# Antibody edits at the surface of a DUF3795 domain

The surface this antibody Fv covers on its target, a DUF3795 domain-containing protein, is mostly helical. It offers a patch of aromatic and aliphatic side chains, a few lysines, and backbone groups open to hydrogen bonding, including some at the N-terminus.

Target sequence: MEENISFCGINCFSCPAYIAKSTNNNDLRIKTAKKWSSIGFEITPEQVNCDGCKNTDGILLLHCNDCKVRNCAMPKDIMTCAQCPDYSCEKLENLWKEIQTTEGKTNLDKIKQSFN

Starting binder: VH: EVQLVESGGGLVQPGGSLRLSCAASGFTFSNSYMNWVRQAPGKGLEWVGEIKNKAYGYTTHYAESVKGRFTISRDDSKNSLYLQMNSLKTEDTAVYYCARFPYYVSDSYSPDNYDDPWGQGTTVTVSS VL: DIVMTQTPLSLSVTPGQPASISCKSSQSLLHFSVFDALNWVLQKPGQSPQRLIYEASNLDSGVPDRFSGSGSGTDFTLKISRVEAEDVGVYYCMQTLNLGTFGQGTKLEIK

Predicted starting complex, target first:
Amino acid sequence: MEENISFCGINCFSCPAYIAKSTNNNDLRIKTAKKWSSIGFEITPEQVNCDGCKNTDGILLLHCNDCKVRNCAMPKDIMTCAQCPDYSCEKLENLWKEIQTTEGKTNLDKIKQSFN
Amino acid sequence: EVQLVESGGGLVQPGGSLRLSCAASGFTFSNSYMNWVRQAPGKGLEWVGEIKNKAYGYTTHYAESVKGRFTISRDDSKNSLYLQMNSLKTEDTAVYYCARFPYYVSDSYSPDNYDDPWGQGTTVTVSS
Amino acid sequence: DIVMTQTPLSLSVTPGQPASISCKSSQSLLHFSVFDALNWVLQKPGQSPQRLIYEASNLDSGVPDRFSGSGSGTDFTLKISRVEAEDVGVYYCMQTLNLGTFGQGTKLEIK
């Protein structure tokens, strides 16, 4: 599968933390840590690892365990927040703003449109 | 050393068919997405299509100008990429290149982009 | 589809002088704030294309350091600090964020 869409709409297979962990690429960890820290997401290269936020048996990016979106979505037994009746809620909007991405909203809007 | 060698070009009449091949070496071909690019005489480079790796189901995508007429395939055991061209038109006249592009997906990511050469190309001429 | 627009389409430069080529994309090529999926490709007369720059600013092995790439998101620039005769050819920007698409090309000639 060419995508692994998280609850918040991020494609985990294209995430540098996922790629760095799956390929054990330390140069990518250093580059990612530098770039993310420069925009306010403080992280060290050693922390740039993730197996995807839906994975309960793997290593997660630093904040996945405290993520309000993940913690809300997991008990609802939904594949993404696009399936949630409250889409697109304040938790999602705050997360997208914090990580400075439009990809999450774009992906979930596309998924929600496919329900019709 | 990464090498891509295209072959199979030639002269063909409109409506005809031709199959191009690309032999790859020097990298893990089976992990790579592969592309065909063409260049008509005196024109710029035009992307033709891609084929993904096994992990992504060998799915293919095509430029609108060739959709329905061209088919990309691969044989990972032979490190080979193919382009089947059917219902050829005079506007398909071009030099055809195979290429590996940098991609940012877990199974095909090439972190330092070691030598991503283009081949020499193979010429397809479609004319009466 | 992502549309790539290059300016200028043609340059004529006196040897030793700088050159600059602009590339604009119809959508952001910045992925996860880490990857600018923008490449620069040179096709010298009578030759196959060769990549010069990947991820907007990283020079490929063997590319002279008089070449530089800059920009992020939608606006990118290739610069040659001092043009040499061997730099003649057509320069393309190419995005690889979603499939692949090329700019129209910029032909560089020596005055």

Nothing here is measured in a lab: the structures are computed, and each effect is judged from the predicted interface. Numbering runs sequentially along each chain, not by an antibody scheme. Binder residues carry VH or VL, and unlabelled residues are the target's. Each mutant is built on and compared with the baseline, the best design so far.

## VH V105D + VH S106K

After these CDR-H3 edits, does the binder bind more or less avidly?

Result: More avidly, by prediction. VH Lys106 keeps the serine's backbone hydrogen bond with Phe13 and contact with Tyr18, and adds packing against Phe13, plausibly through its longer side chain. VH Asp105, like the valine, only grazes the target. Neither edit is isolated, and both enter the baseline.

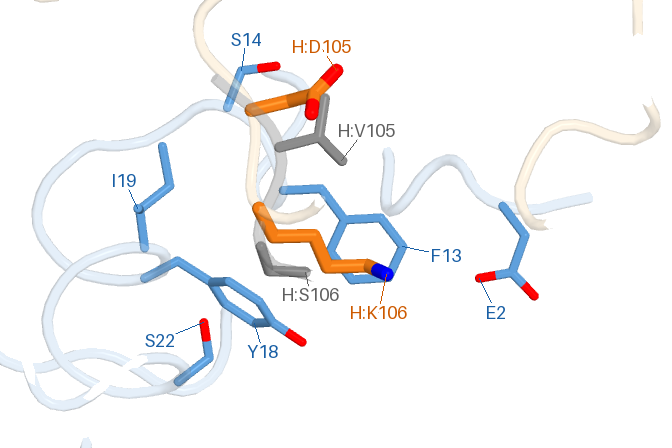
VH S106K + VH V105D near Phe13, Ser14 and Tyr18, with old side chains gray, new ones orange and target residues blue. In every panel, a dashed line is a polar contact in that particular model; the text counts only contacts that most of the models share.

## VH Y56R + VH Y104N + VL H31P

What is the expected binding outcome of these three edits?

Result: Greatly diminished binding is expected. In the baseline, VH Tyr56 rests against Glu2, VH Tyr104 makes a backbone hydrogen bond to Ser14, and VL His31 touches that same serine. The mutant cannot be placed reliably, so its contacts are unknown. The baseline stays.

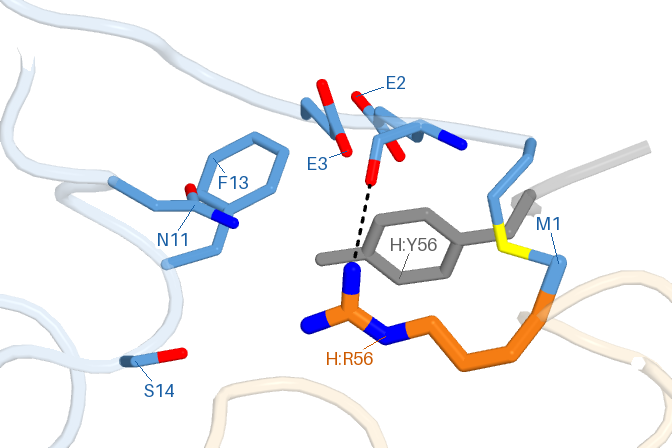
VH Y56R near Met1, Glu2 and Phe13.

## VH Y56R + VH K106Y + VL L99P

Does this combination make the association less stable?

Result: No, the modelled association becomes more stable. VH Arg56 keeps the Glu2 contact, hydrogen-bonds to its backbone and reaches Phe13. VH Tyr106 adds Ile19 to its Phe13 and Tyr18 contacts, while VL position 99 makes no lasting contact either way. Elsewhere, VH Asp105 bonds to Ser14 and VL Phe35 meets Ile19. Fuller coverage of the nonpolar patch may help, and all three edits carry forward.

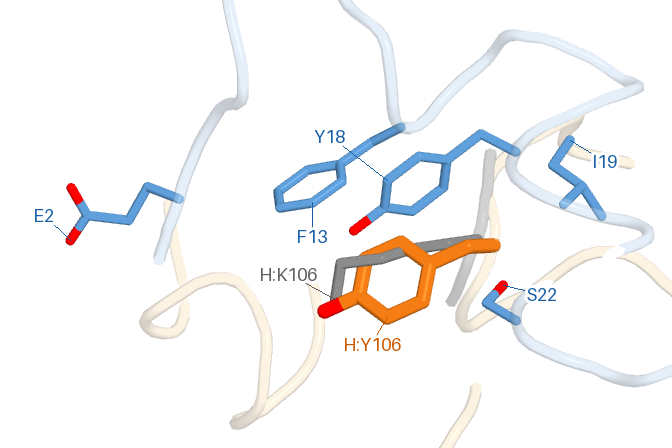
VH K106Y beside Phe13, Tyr18 and Ile19.

## VH D105F + VL V34M

Could this pair cost the binder some of its grip?

Result: Yes, the predicted grip loosens sharply. VH Phe105 trades the Ser14 hydrogen bond for packing against Phe13 and Ser14. VL Met34 gains Lys35 but loses Trp36. VH Arg56 also leaves Phe13, and VH Tyr106 and VL Phe35 leave Ile19, suggesting that added bulk unsettles the fit. Neither edit is kept.

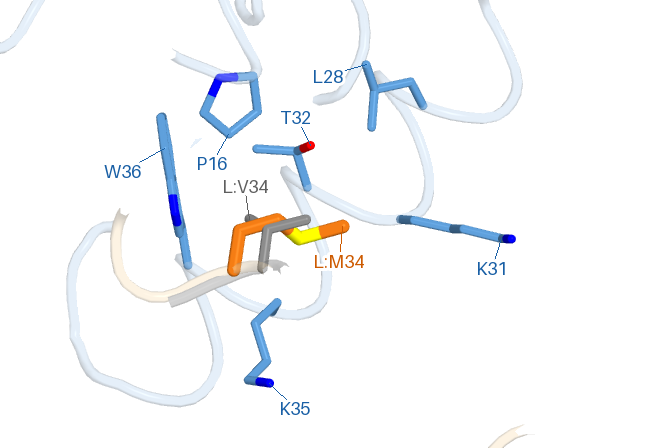
VL V34M among Pro16, Lys35 and Trp36.

## VH Y106L + VL F32Y

Does binding rise after these edits?

Result: No, computed binding falls steeply. VH Leu106 retains Phe13 and Ile19 but loses Tyr18. VL Tyr32 keeps the phenylalanine's contacts and adds a hydrogen bond to the Asn11 backbone. Despite other gains nearby, VH Tyr109 and VL Phe35 lose Ile19, and VH Asp105 loses its Ser14 bond. The new contacts apparently cannot offset these losses, and the baseline stands.

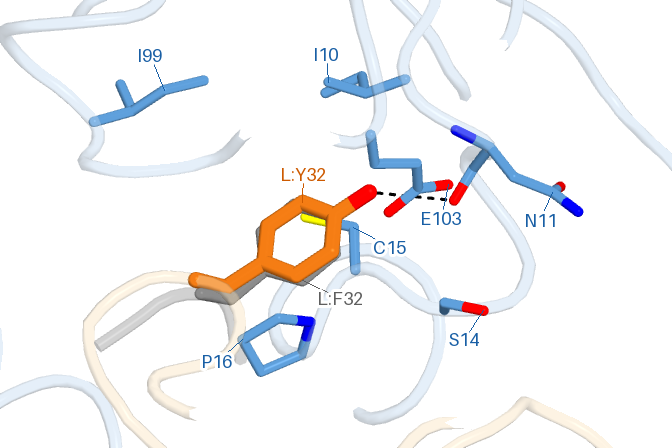
VL F32Y beside Ile10, Asn11 and Pro16.

## VH Y104F + VL E55D

With these conservative edits, is the target bound more or less avidly?

Result: Less avidly, according to the prediction. VH Phe104 skims Phe13, Ser14 and Ile19 as the tyrosine does, and VL Asp55 preserves the salt bridge with Lys31. The mutant lacks a hydroxyl and has a shorter acid, but its contacts do not explain the decline. Both edits are dropped.

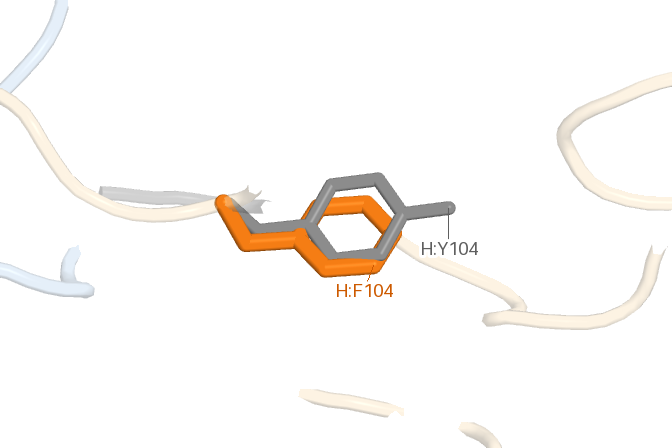
VH Y104F, with no target residue close enough to draw.

## VH Y109P + VL V34L

What should this pair do to binding?

Result: Predicted binding is much weaker, and no dependable complex emerges. In the baseline, VH Tyr109 lies against Ile19 and Leu28, and VL Val34 nestles among Pro16, Lys31, Thr32 and Trp36. Proline removes an aromatic ring and constrains CDR-H3, while leucine may crowd the valine's site. Either could be responsible, and neither is retained.

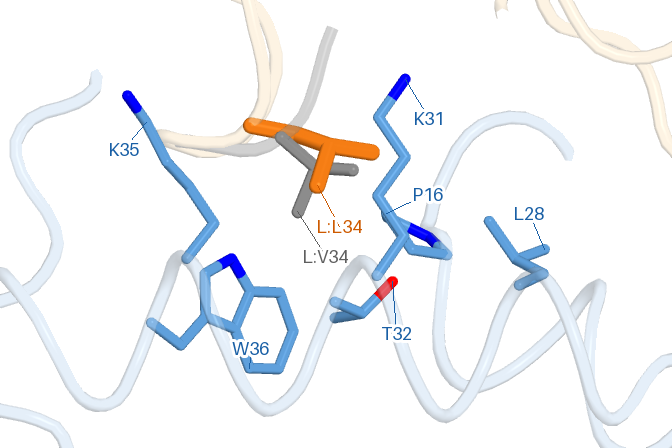
VL V34L among Pro16, Thr32 and Trp36.

## VH Y104T + VH Y109A

Does replacing these two tyrosines destabilize the association?

Result: Yes, the modelled association is far less stable. VH Ala109 gives up packing against Ile19 and Leu28 and makes a backbone hydrogen bond to Asn25. VH Thr104 brushes only Ile19. VL His31 gains a bond to Ser14, but VH Arg56 and VH Asp105 lose their hydrogen bonds and VL Phe35 loses Pro16. The rings may help seat CDR-H3, and the baseline keeps both.

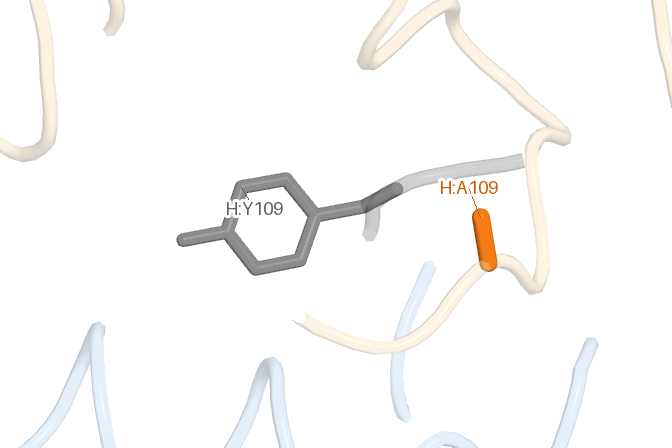
VH Y109A, with the old binder laid onto the new pose and no target residue near enough to draw.

## VH Y104R + VH Y106F

Could these CDR-H3 edits loosen the grip?

Result: Yes, the computed grip loosens greatly, leaving no trustworthy bound structure. Phenylalanine keeps the ring that VH Tyr106 sets against Phe13, Tyr18 and Ile19. Arginine is the bigger chemical change, replacing the lightly contacting VH Tyr104 with a flexible cation, but the blame cannot be assigned. The baseline is unchanged.

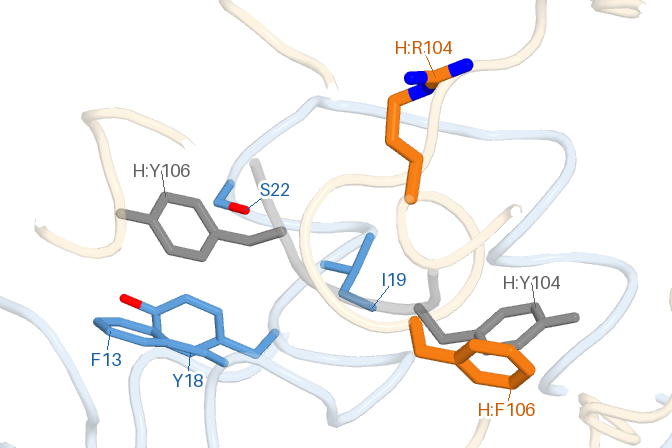
VH Y106F + VH Y104R laid onto the earlier pose, near Phe13, Tyr18 and Ile19.

## VH Y106V + VL H31L

Does binding rise with these aliphatic replacements?

Result: Yes, predicted binding rises. VH Val106 keeps the backbone bond and all three packing partners, so a ring seems unnecessary there. VL Leu31 only grazes Ser14 and Glu103, where histidine packs against Ser14. The VH Arg56 hydrogen bond moves from the Glu2 backbone to that of Met1, and the VH Tyr104 backbone replaces VH Asp105 in bonding to Ser14. These exchanges do not clearly explain the gain. Both edits join the baseline.

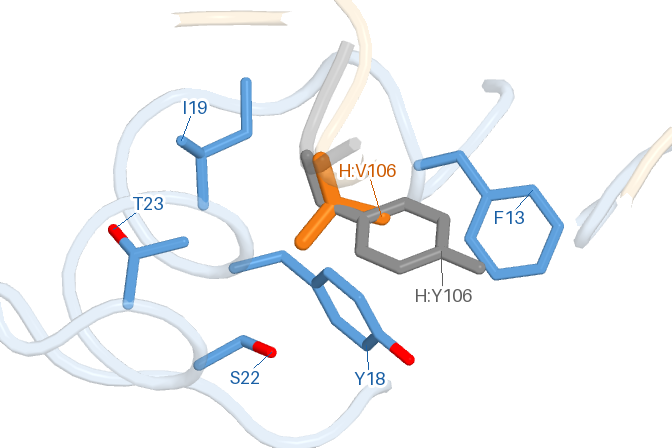
VH Y106V beside Phe13, Tyr18 and Ile19.

## VL S33G + VL F35V + VL E55D

After these three edits, is binding more or less avid?

Result: Far less avid, by prediction, with no reliable placement on the target. In the baseline, VL Ser33 makes only glancing contacts, VL Phe35 covers Pro16, Ile19 and Leu28, and VL Glu55 pairs with Lys31. A more flexible CDR-L1, a missing ring and a shorter acid could each contribute. None carries forward.

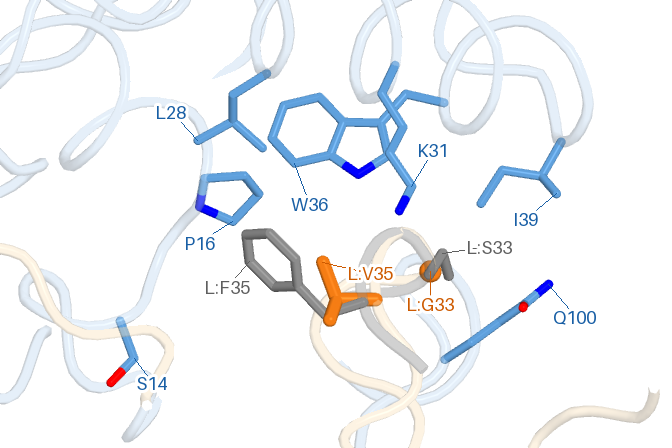
VL F35V + VL S33G near Pro16, Leu28 and Trp36.

## VH R56I + VL L31K

What binding outcome is expected from this pair?

Result: Diminished binding is expected. VH Ile56 scarcely reaches Glu2, losing the arginine's packing against Glu2 and Phe13 and its hydrogen bond to Met1. Isoleucine is shorter and has no side-chain donor. VL Lys31 gains a hydrogen bond to Ser14, yet the pair still trails the baseline and is set aside.

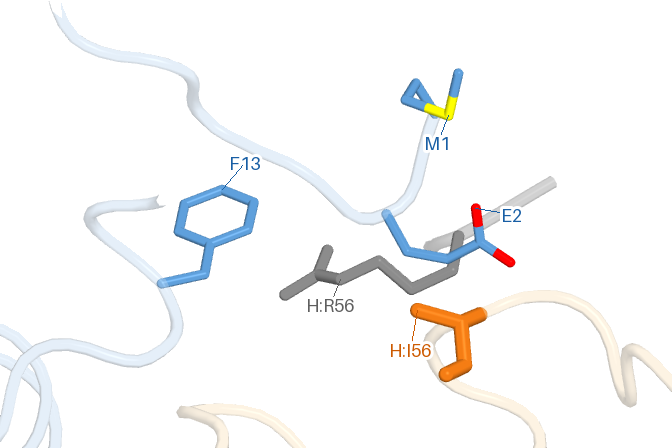
VH R56I near Met1, Glu2 and Phe13.

## VH D105N + VL F35V

Do these edits make the complex less stable?

Result: Yes, its predicted stability drops sharply. VH Asn105 stays as peripheral as the aspartate. VL Val35 loses Pro16, Ile19 and Leu28 and merely brushes Lys31, so valine seems too short to span this patch. VH Tyr104 picks up Ile19, but both hydrogen bonds to Met1 disappear. The baseline holds.

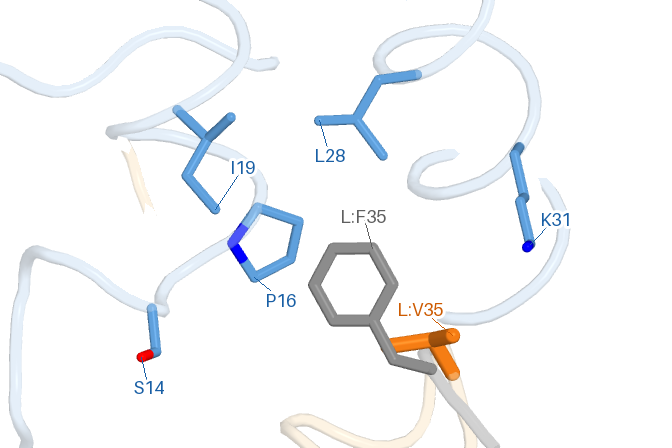
VL F35V near Pro16, Ile19, Leu28 and Lys31.

## VH R56L + VL V34S

Could the binder lose some grip with this pair?

Result: Yes, the modelled grip is much looser, and the bound arrangement is uncertain. Leucine cannot supply the side-chain hydrogen bond from VH Arg56 to Met1. Serine offers less nonpolar surface where VL Val34 meets Pro16, Lys31, Thr32, Lys35 and Trp36. Both losses may matter, and neither edit is kept.

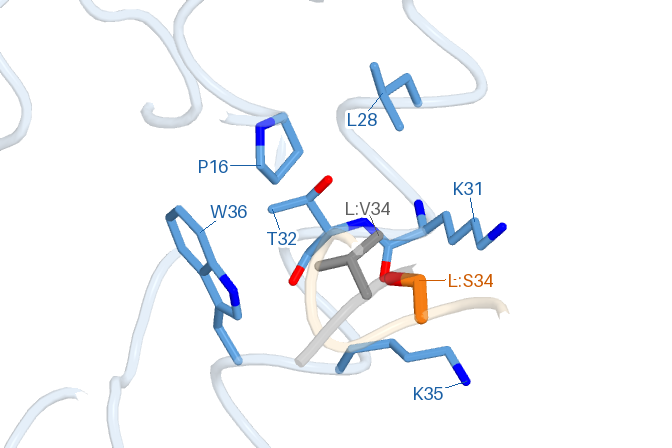
VL V34S laid onto the earlier pose, among Pro16, Thr32 and Trp36.

## VL S33A + VL S57D

Does binding rise when these serines are replaced?

Result: No, computed binding stays about flat. VL Ala33 still skims Lys35, Trp36 and Ile39, though no longer Gln100. VL position 57, in CDR-L2, has no lasting target contact before or after. Their marginal placement probably explains the tolerance, and the baseline remains.

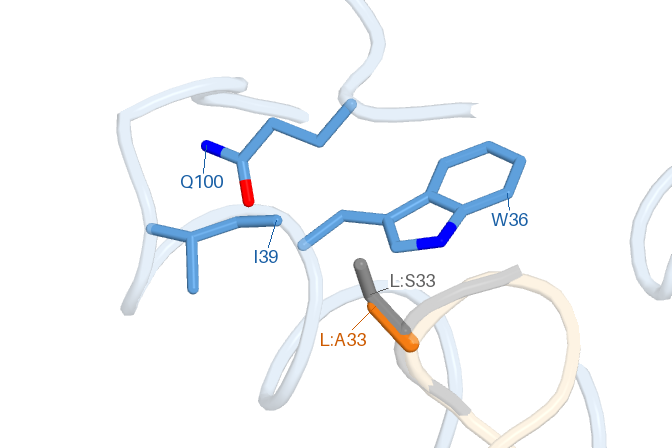
VL S33A near Trp36, Ile39 and Gln100.

## What does this target want from a binder?

The best design carries VH Y56R + VH V105D + VH S106V + VL H31L + VL L99P. Its interface is confidently modelled, and its predicted binding is far better than that of the start.

Final binder: VH: EVQLVESGGGLVQPGGSLRLSCAASGFTFSNSYMNWVRQAPGKGLEWVGEIKNKARGYTTHYAESVKGRFTISRDDSKNSLYLQMNSLKTEDTAVYYCARFPYYDVDSYSPDNYDDPWGQGTTVTVSS VL: DIVMTQTPLSLSVTPGQPASISCKSSQSLLLFSVFDALNWVLQKPGQSPQRLIYEASNLDSGVPDRFSGSGSGTDFTLKISRVEAEDVGVYYCMQTLNPGTFGQGTKLEIK

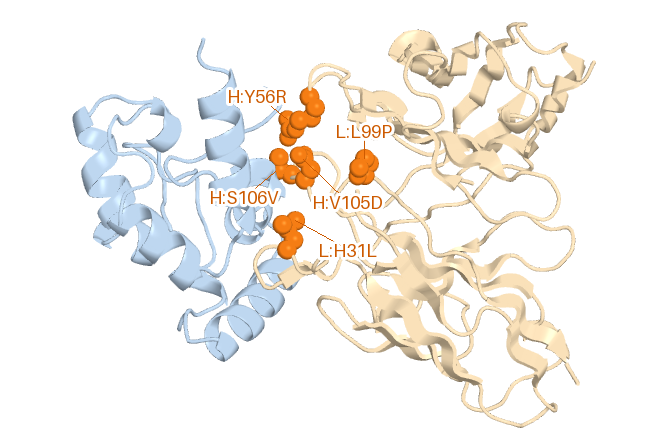
The whole final complex, with the target pale blue, the binder pale orange and side chains that differ from the start as orange spheres.

Because every mutant combines edits, preferences at single positions are inferences. The predictions favor broad nonpolar coverage from CDR-L1: VL Phe32 against Ile10, Ser14, Cys15 and Pro16, a compact VL Val34 beside Trp36, and an aromatic VL Phe35 across Pro16, Ile19 and Leu28.

In CDR-H3, they favor the VH Tyr109 ring on Ile19 and Leu28, and a residue at VH 106 that packs against Phe13, Tyr18 and Ile19 while its backbone bonds to Phe13. Valine and tyrosine both do this. VH Tyr104 also seems worth keeping, since every mutant that replaces it fares worse.

The favored polar anchors are the VH Ala55 backbone and a long hydrogen-bond donor, VH Arg56, at the target's N-terminus, together with VL Glu55 opposite Lys31.

The predictions disfavor combinations that resize VL Val34, strip the ring from VL Phe35 or VH Tyr109, shorten VL Glu55 or make VH 56 aliphatic. They also weigh against accepting a new hydrogen bond at the price of established packing.